User: The target is the KH domain of heterogeneous nuclear rnp K-like protein 2 from Vanderwaltozyma polyspora: IINIRVLVTRAQCSAIIGTKGDRIKSLIENRGVRMIASNQTLPDSDERLLEIQGTSMAITKVLEDI

The starting binder is an antibody Fv: VH: QVQLVQSGAEVKKPGASVKVSCKASGYTFTDYGMNWVRQATGQGLEWMGWIAPENGLTGYAQKFQGRVTMTRNTSISTAYMELSSLRSEDTAVYYCARGIRKRLPKGLDYWGQGTTVTVSS VL: QSVLTQPPSVSAAPGQKVTISCSGSSSDFDYFDVSWYQQLPGTAPKLLIYDDNKRASGIPDRFSGSKSGTSATLGITGLQTGDEADYYCGTTNIFSPSPFVFGGGTKLTVL

Here is the predicted structure of the unmutated complex.
Amino acid sequence: IINIRVLVTRAQCSAIIGTKGDRIKSLIENRGVRMIASNQTLPDSDERLLEIQGTSMAITKVLEDI
Amino acid sequence: QVQLVQSGAEVKKPGASVKVSCKASGYTFTDYGMNWVRQATGQGLEWMGWIAPENGLTGYAQKFQGRVTMTRNTSISTAYMELSSLRSEDTAVYYCARGIRKRLPKGLDYWGQGTTVTVSS
Amino acid sequence: QSVLTQPPSVSAAPGQKVTISCSGSSSDFDYFDVSWYQQLPGTAPKLLIYDDNKRASGIPDRFSGSKSGTSATLGITGLQTGDEADYYCGTTNIFSPSPFVFGGGTKLTVL
Repeated sequence: IINIRVLVTRAQCSAIIGTKGDRIKSLIENRGVRMIASNQTLPDSDERLLEIQGTSMAITKVLEDI
Repeated sequence: QVQLVQSGAEVKKPGASVKVSCKASGYTFTDYGMNWVRQATGQGLEWMGWIAPENGLTGYAQKFQGRVTMTRNTSISTAYMELSSLRSEDTAVYYCARGIRKRLPKGLDYWGQGTTVTVSS
Repeated sequence: QSVLTQPPSVSAAPGQKVTISCSGSSSDFDYFDVSWYQQLPGTAPKLLIYDDNKRASGIPDRFSGSKSGTSATLGITGLQTGDEADYYCGTTNIFSPSPFVFGGGTKLTVL
């Protein structure tokens, strides 16, 4: 079990989240990871923090999908 | 057929710890998340956190971060909640509740009978 | 931390309809999954509605749920004296490290 943090743009974050959160919820349930998309941007940036926790294999599959 | 059976009532002194167990039956334990919720007398429901039994990932409410630990033993289909550094305001009924999703804490569809924890000096 | 606001109490006569509101303050409320729970006196809560508007198994269709804007609503028609209970909303917020919270609860009195 490892935890990684990924910086994503607002547009990338919206695409990962999906309509009403359906895509990110499906990724969490189907890929066996915990994911938290921050609703705040980093200081002086339009980038948002995406935290992913799981096995290295599960996280790799999630990163391939996004 | 789904049943969640919790351990018995506990009386504790301030500063002690309590560990409540929740034994599940009637379903595949690792397919559904397990939530812990407490309720003090005359008060509302307070979500404490959850565990995904398949992989052991947890999430805790901010209020309990640092004092609560949720674990499970999949071989006996049992979840545990341990609360440390007890105070009188921790006196409550503690429930386990199954969620409808494996890895998202939502839709708490089956509840244990509750475990009364009393913290008094 | 999100706060879910419910009216402290509502009342209506047998046979009537009542609604119970659950209001969030976040513009992200549309992303949250809303569930509703009934707690009869001295008992554990029971799931009524999940995923905003889906009835749990065994729940009669006079219980309904909806979500619009920053608010969700539980509707109960054909009120019975046995519906007298506390009702809680709960939300699953994917933007929070603490993803679940209950509303403060609403006491329904059937007069």

What does the site look like?

Model: It spans helical residues such as I17, K25, I28 and E29, strand residues R34 to A37, and nearby loops. Target residues have no prefix, while H: and L: mark the antibody's heavy and light chains, each numbered sequentially. The structures and binding effects described here may be plausible, but all are computed, not measured.

User: What does H:L104G+L:S96N do?

Model: It is expected to hurt. H:L104 in CDR-H3 rests against K25 and I28, while L:S96 only grazes I36. Losing the leucine's packing is a plausible cause, but the variant cannot be placed reliably, and neither mutation is isolated.

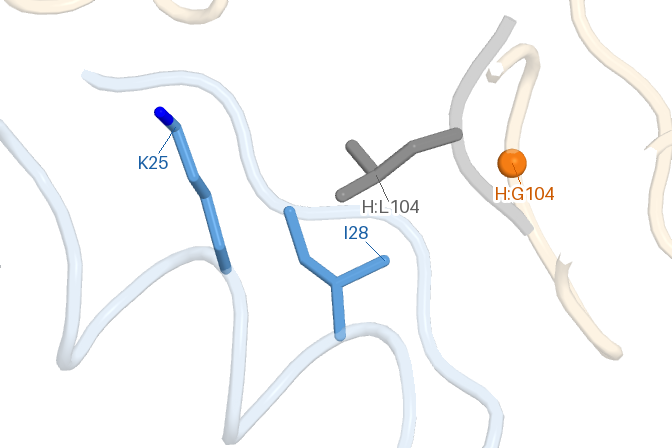
H:L104G beside K25 and I28, with the old side chain gray, the new one orange and target residues blue. Throughout, dashed lines are the polar contacts of just the one model drawn; some don't hold up in repeat predictions, and the text doesn't count them.

User: And L:D30T+L:F95L?

Model: This pair ranks worse. In the baseline, L:D30 lies against K20, and L:F95 covers I17 and A37. Leucine may fill that hydrophobic patch less well, though the new pose is uncertain and either mutation could be responsible.

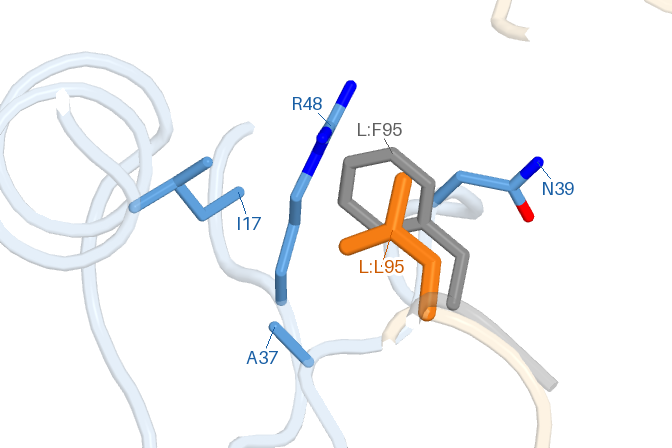
L:F95L with I17, A37, N39 and R48.

User: What about H:T58Y?

Model: The predicted effect is neutral, so the baseline stays. This CDR-H2 position trades a backbone hydrogen bond to R34 for a glancing contact, and H:R103 loses its packing on I28.

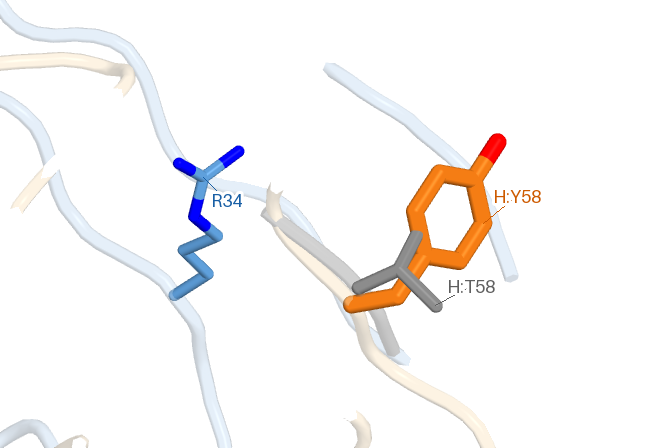
H:T58Y next to R34.

User: How does H:R101L+L:Y31R fare?

Model: The calculation disfavors it. H:R101 normally leans on E29, while L:Y31 sits against I17, K20 and G21 and makes a backbone hydrogen bond to K25. An arginine near those lysines might be repelled, but there is no dependable pose, and the two effects cannot be separated.

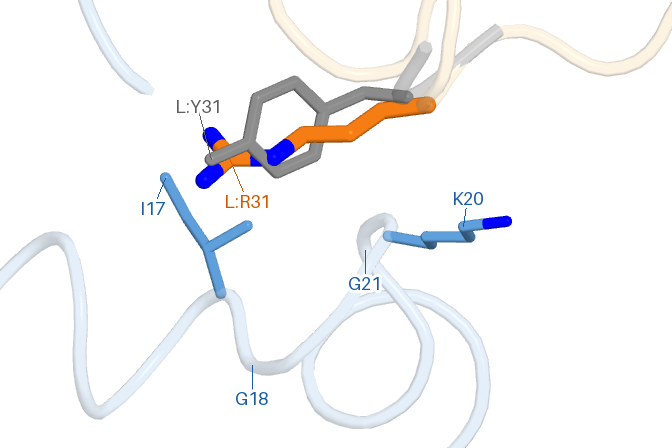
L:Y31R among I17, G18, K20 and G21.

User: What happens with H:T58I?

Model: It ranks about level and is not kept. Isoleucine preserves the hydrogen bond to R34, which uses the backbone and so does not need threonine's hydroxyl.

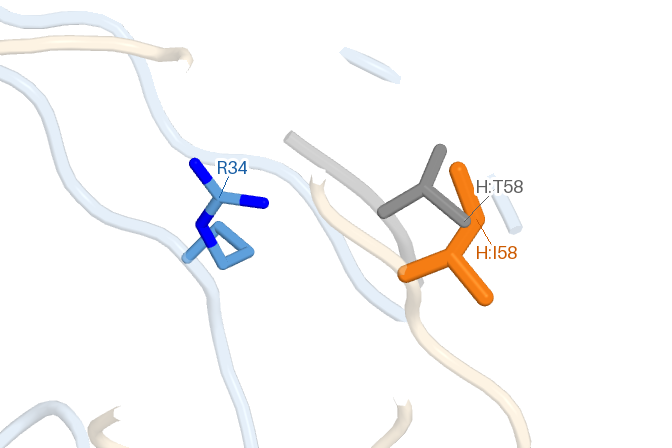
H:T58I beside R34.

User: And L:T92D?

Model: The modelled interaction gets much stronger, making this the baseline. Threonine at this CDR-L3 position has no stable target contact, whereas aspartate joins L:D33 in forming a salt bridge with K25. Engaging that lysine probably contributes, as may a new backbone-to-backbone hydrogen bond between L:I94 and A37. The bond from H:T58 to R34 is lost.

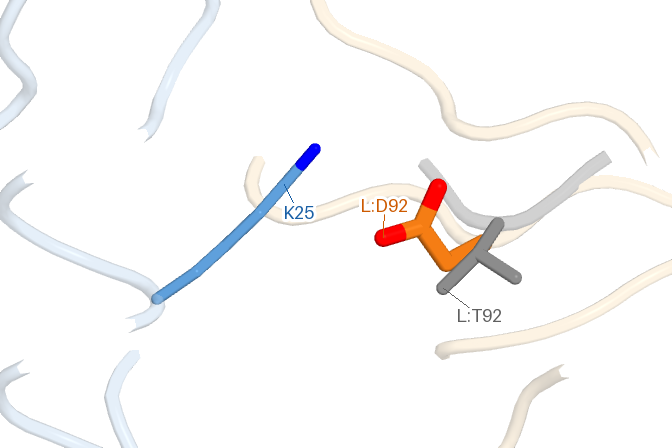
L:T92D with K25.

User: What does H:R101G do on that baseline?

Model: Its predicted effect is negative, so arginine stays. Glycine hardly reaches E29, which suggests that side-chain packing here is useful. A new contact between H:L104 and E29 apparently does not compensate.

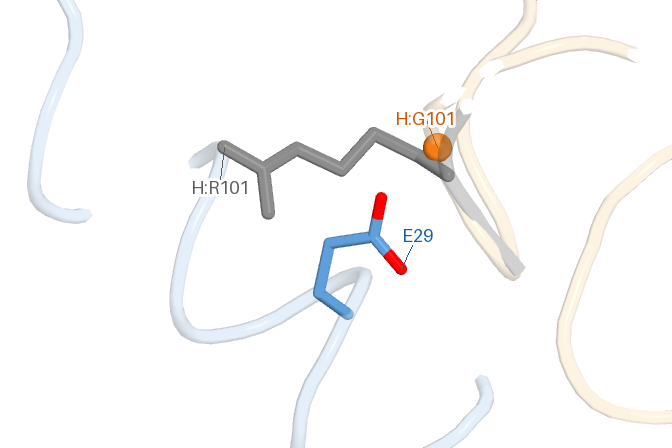
H:R101G near E29.

User: How about H:G59Y+H:R103H?

Model: The pair is expected to help and becomes the baseline. H:Y59 lies against R34, which glycine only skims. H:H103 keeps arginine's packing on I28, E29 and G32 and its backbone hydrogen bond to E29, but drops the side-chain bond to that residue's backbone. H:L104 gains a backbone bond to E29, and L:Y31 gains contact with G21. This variant alone cannot apportion the credit.

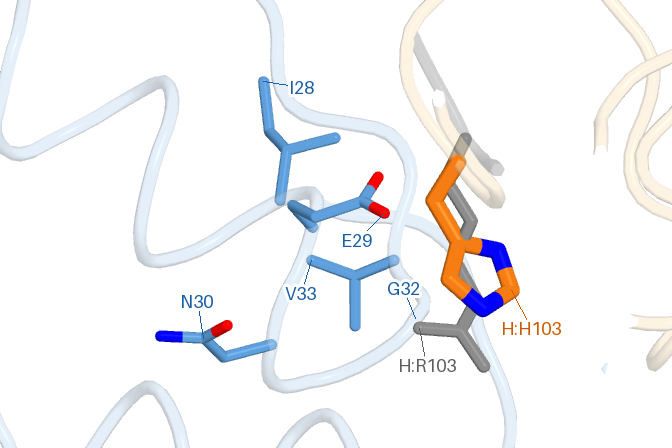
H:R103H with the target stretch around I28, E29 and G32.

User: And the reversion H:Y59G?

Model: It ranks better and is carried forward, although the packing on R34 fades and L:Y31 leaves G21. The contacts do not explain the gain. Since only H:R103H remains from the previous pair, that earlier improvement points to the histidine.

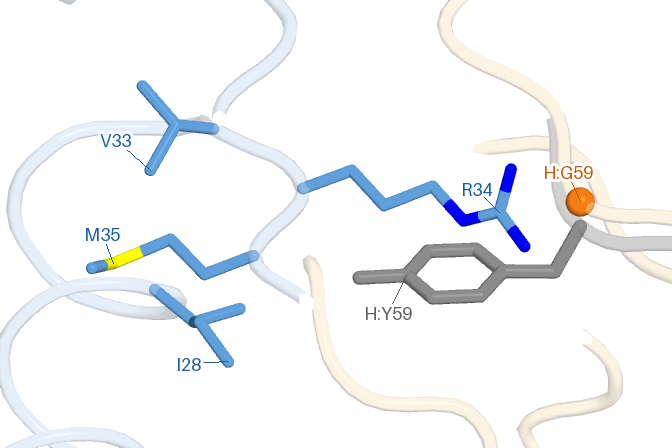
H:Y59G with I28, V33, R34 and M35.

User: What about L:D92Y?

Model: Little change is predicted, and aspartate stays. Tyrosine replaces the salt bridge with packing against K25, L:I94 loses its bond to A37, and H:L104 picks up E29. Lysine offers both a charged tip and a hydrocarbon stem, so contact with either may serve.

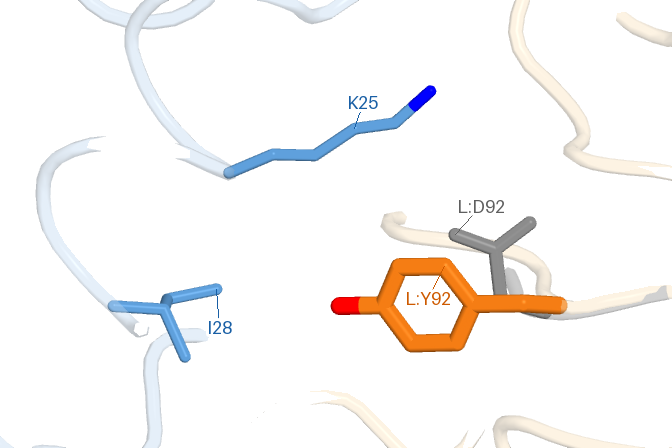
L:D92Y beside K25 and I28.

User: How does H:R101Y compare?

Model: It roughly ties with the baseline and is not adopted. Tyrosine rests on E29 as arginine does, and H:L104 also gains contact there. Taken with the glycine variant, this suggests that bulk matters more than positive charge.

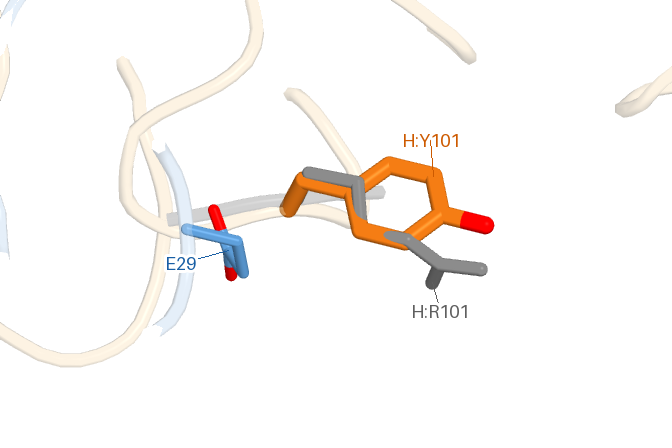
H:R101Y next to E29.

User: What does H:H103R+L:D92W do?

Model: The modelled interaction gets much weaker. Arginine regains its bond to the E29 backbone but loses I28, while tryptophan lies against K25 with no salt bridge. H:K106 now sits close to K25, and their like charges may repel. In CDR-L1, L:D28 loses its hydrogen bond to N39, and L:D30 and L:Y31 come off K20. New packing by H:L104 and L:I94 seems insufficient, and either mutation may contribute to the drop.

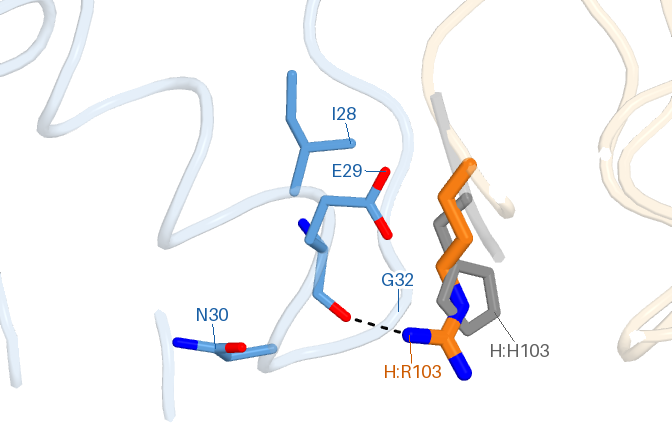
H:H103R with I28, E29, N30 and G32.

User: And H:L104F?

Model: The calculation has no clear preference, so leucine remains. Phenylalanine also covers K25 and I28, suggesting that either hydrophobic side chain fits. The backbone bond from this position to E29 disappears, while H:H103 gains a bond to the E29 backbone.

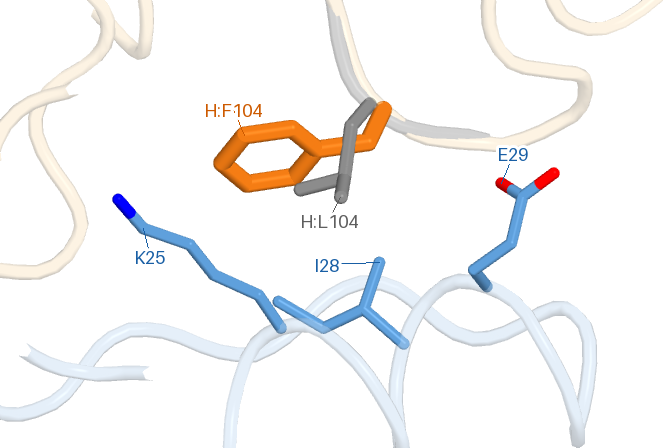
H:L104F beside K25, I28 and E29.

User: What happens with H:K102R+H:H103R?

Model: It ranks far worse. Both positions keep their backbone bonds to E29, and H:R103 retains the packing and adds a side-chain bond, but H:L104 loses its bond to E29. These small shifts hardly explain so large a drop. It fits the preference for histidine, though H:K102R may share the blame.

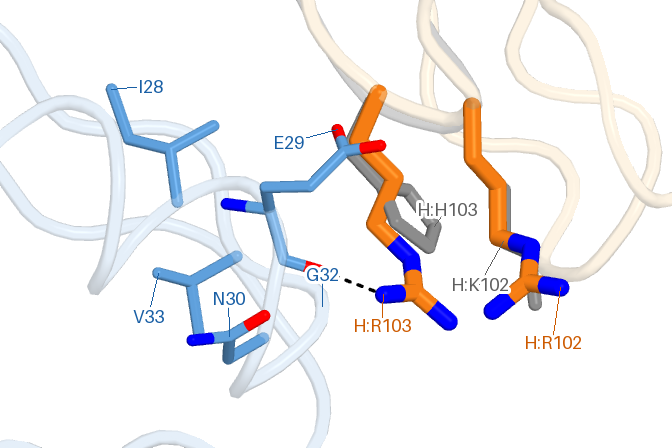
H:K102R+H:H103R with the target stretch around I28, E29 and G32.

User: How about H:G59Y+L:P99E?

Model: This variant is disfavored by the calculation. Tyrosine merely brushes R34 and I36, and glutamate loses proline's faint contact with R34 without forming a salt bridge. Backbone bonds from L:P97 to R34 and H:L104 to E29 also vanish. Tyrosine alone already ranks below glycine here, so the cost of replacing proline is unclear.

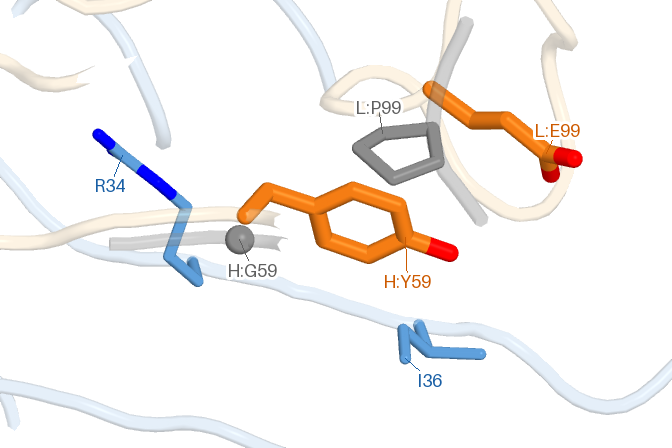
H:G59Y+L:P99E near R34 and I36.

User: Which design ranks best overall?

Model: The one carrying H:R103H+L:T92D, which ranks far better than the start and has a confidently predicted interface: VH: QVQLVQSGAEVKKPGASVKVSCKASGYTFTDYGMNWVRQATGQGLEWMGWIAPENGLTGYAQKFQGRVTMTRNTSISTAYMELSSLRSEDTAVYYCARGIRKHLPKGLDYWGQGTTVTVSS VL: QSVLTQPPSVSAAPGQKVTISCSGSSSDFDYFDVSWYQQLPGTAPKLLIYDDNKRASGIPDRFSGSKSGTSATLGITGLQTGDEADYYCGTDNIFSPSPFVFGGGTKLTVL

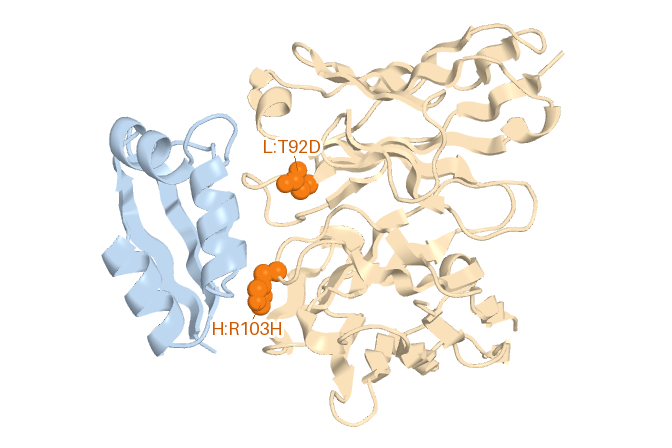
The final complex, with the target pale blue, the binder pale orange and the H:R103H+L:T92D side chains as orange spheres.

User: So what does this target want from a binder?

Model: The predictions favor surrounding K25, with salt bridges from L:D33 and L:D92, although L:Y92 does about as well. Around I28 and E29, they favor CDR-H3 backbone hydrogen bonds, histidine over arginine at H:103, a large side chain such as arginine or tyrosine at H:101, and leucine or phenylalanine at H:104.

The modelled interface also has aromatic L:Y31 and L:F95 on I17, hydrophobic H:L57 against V33, and backbone bonds from L:I94 and L:P97 to the strand, though no variant isolates these contributions.

The calculations argue against glycine at H:101 and tyrosine in place of H:G59. Less certainly, because the evidence comes from paired mutations, they disfavor stripping the H:104 side chain or replacing those light-chain aromatics.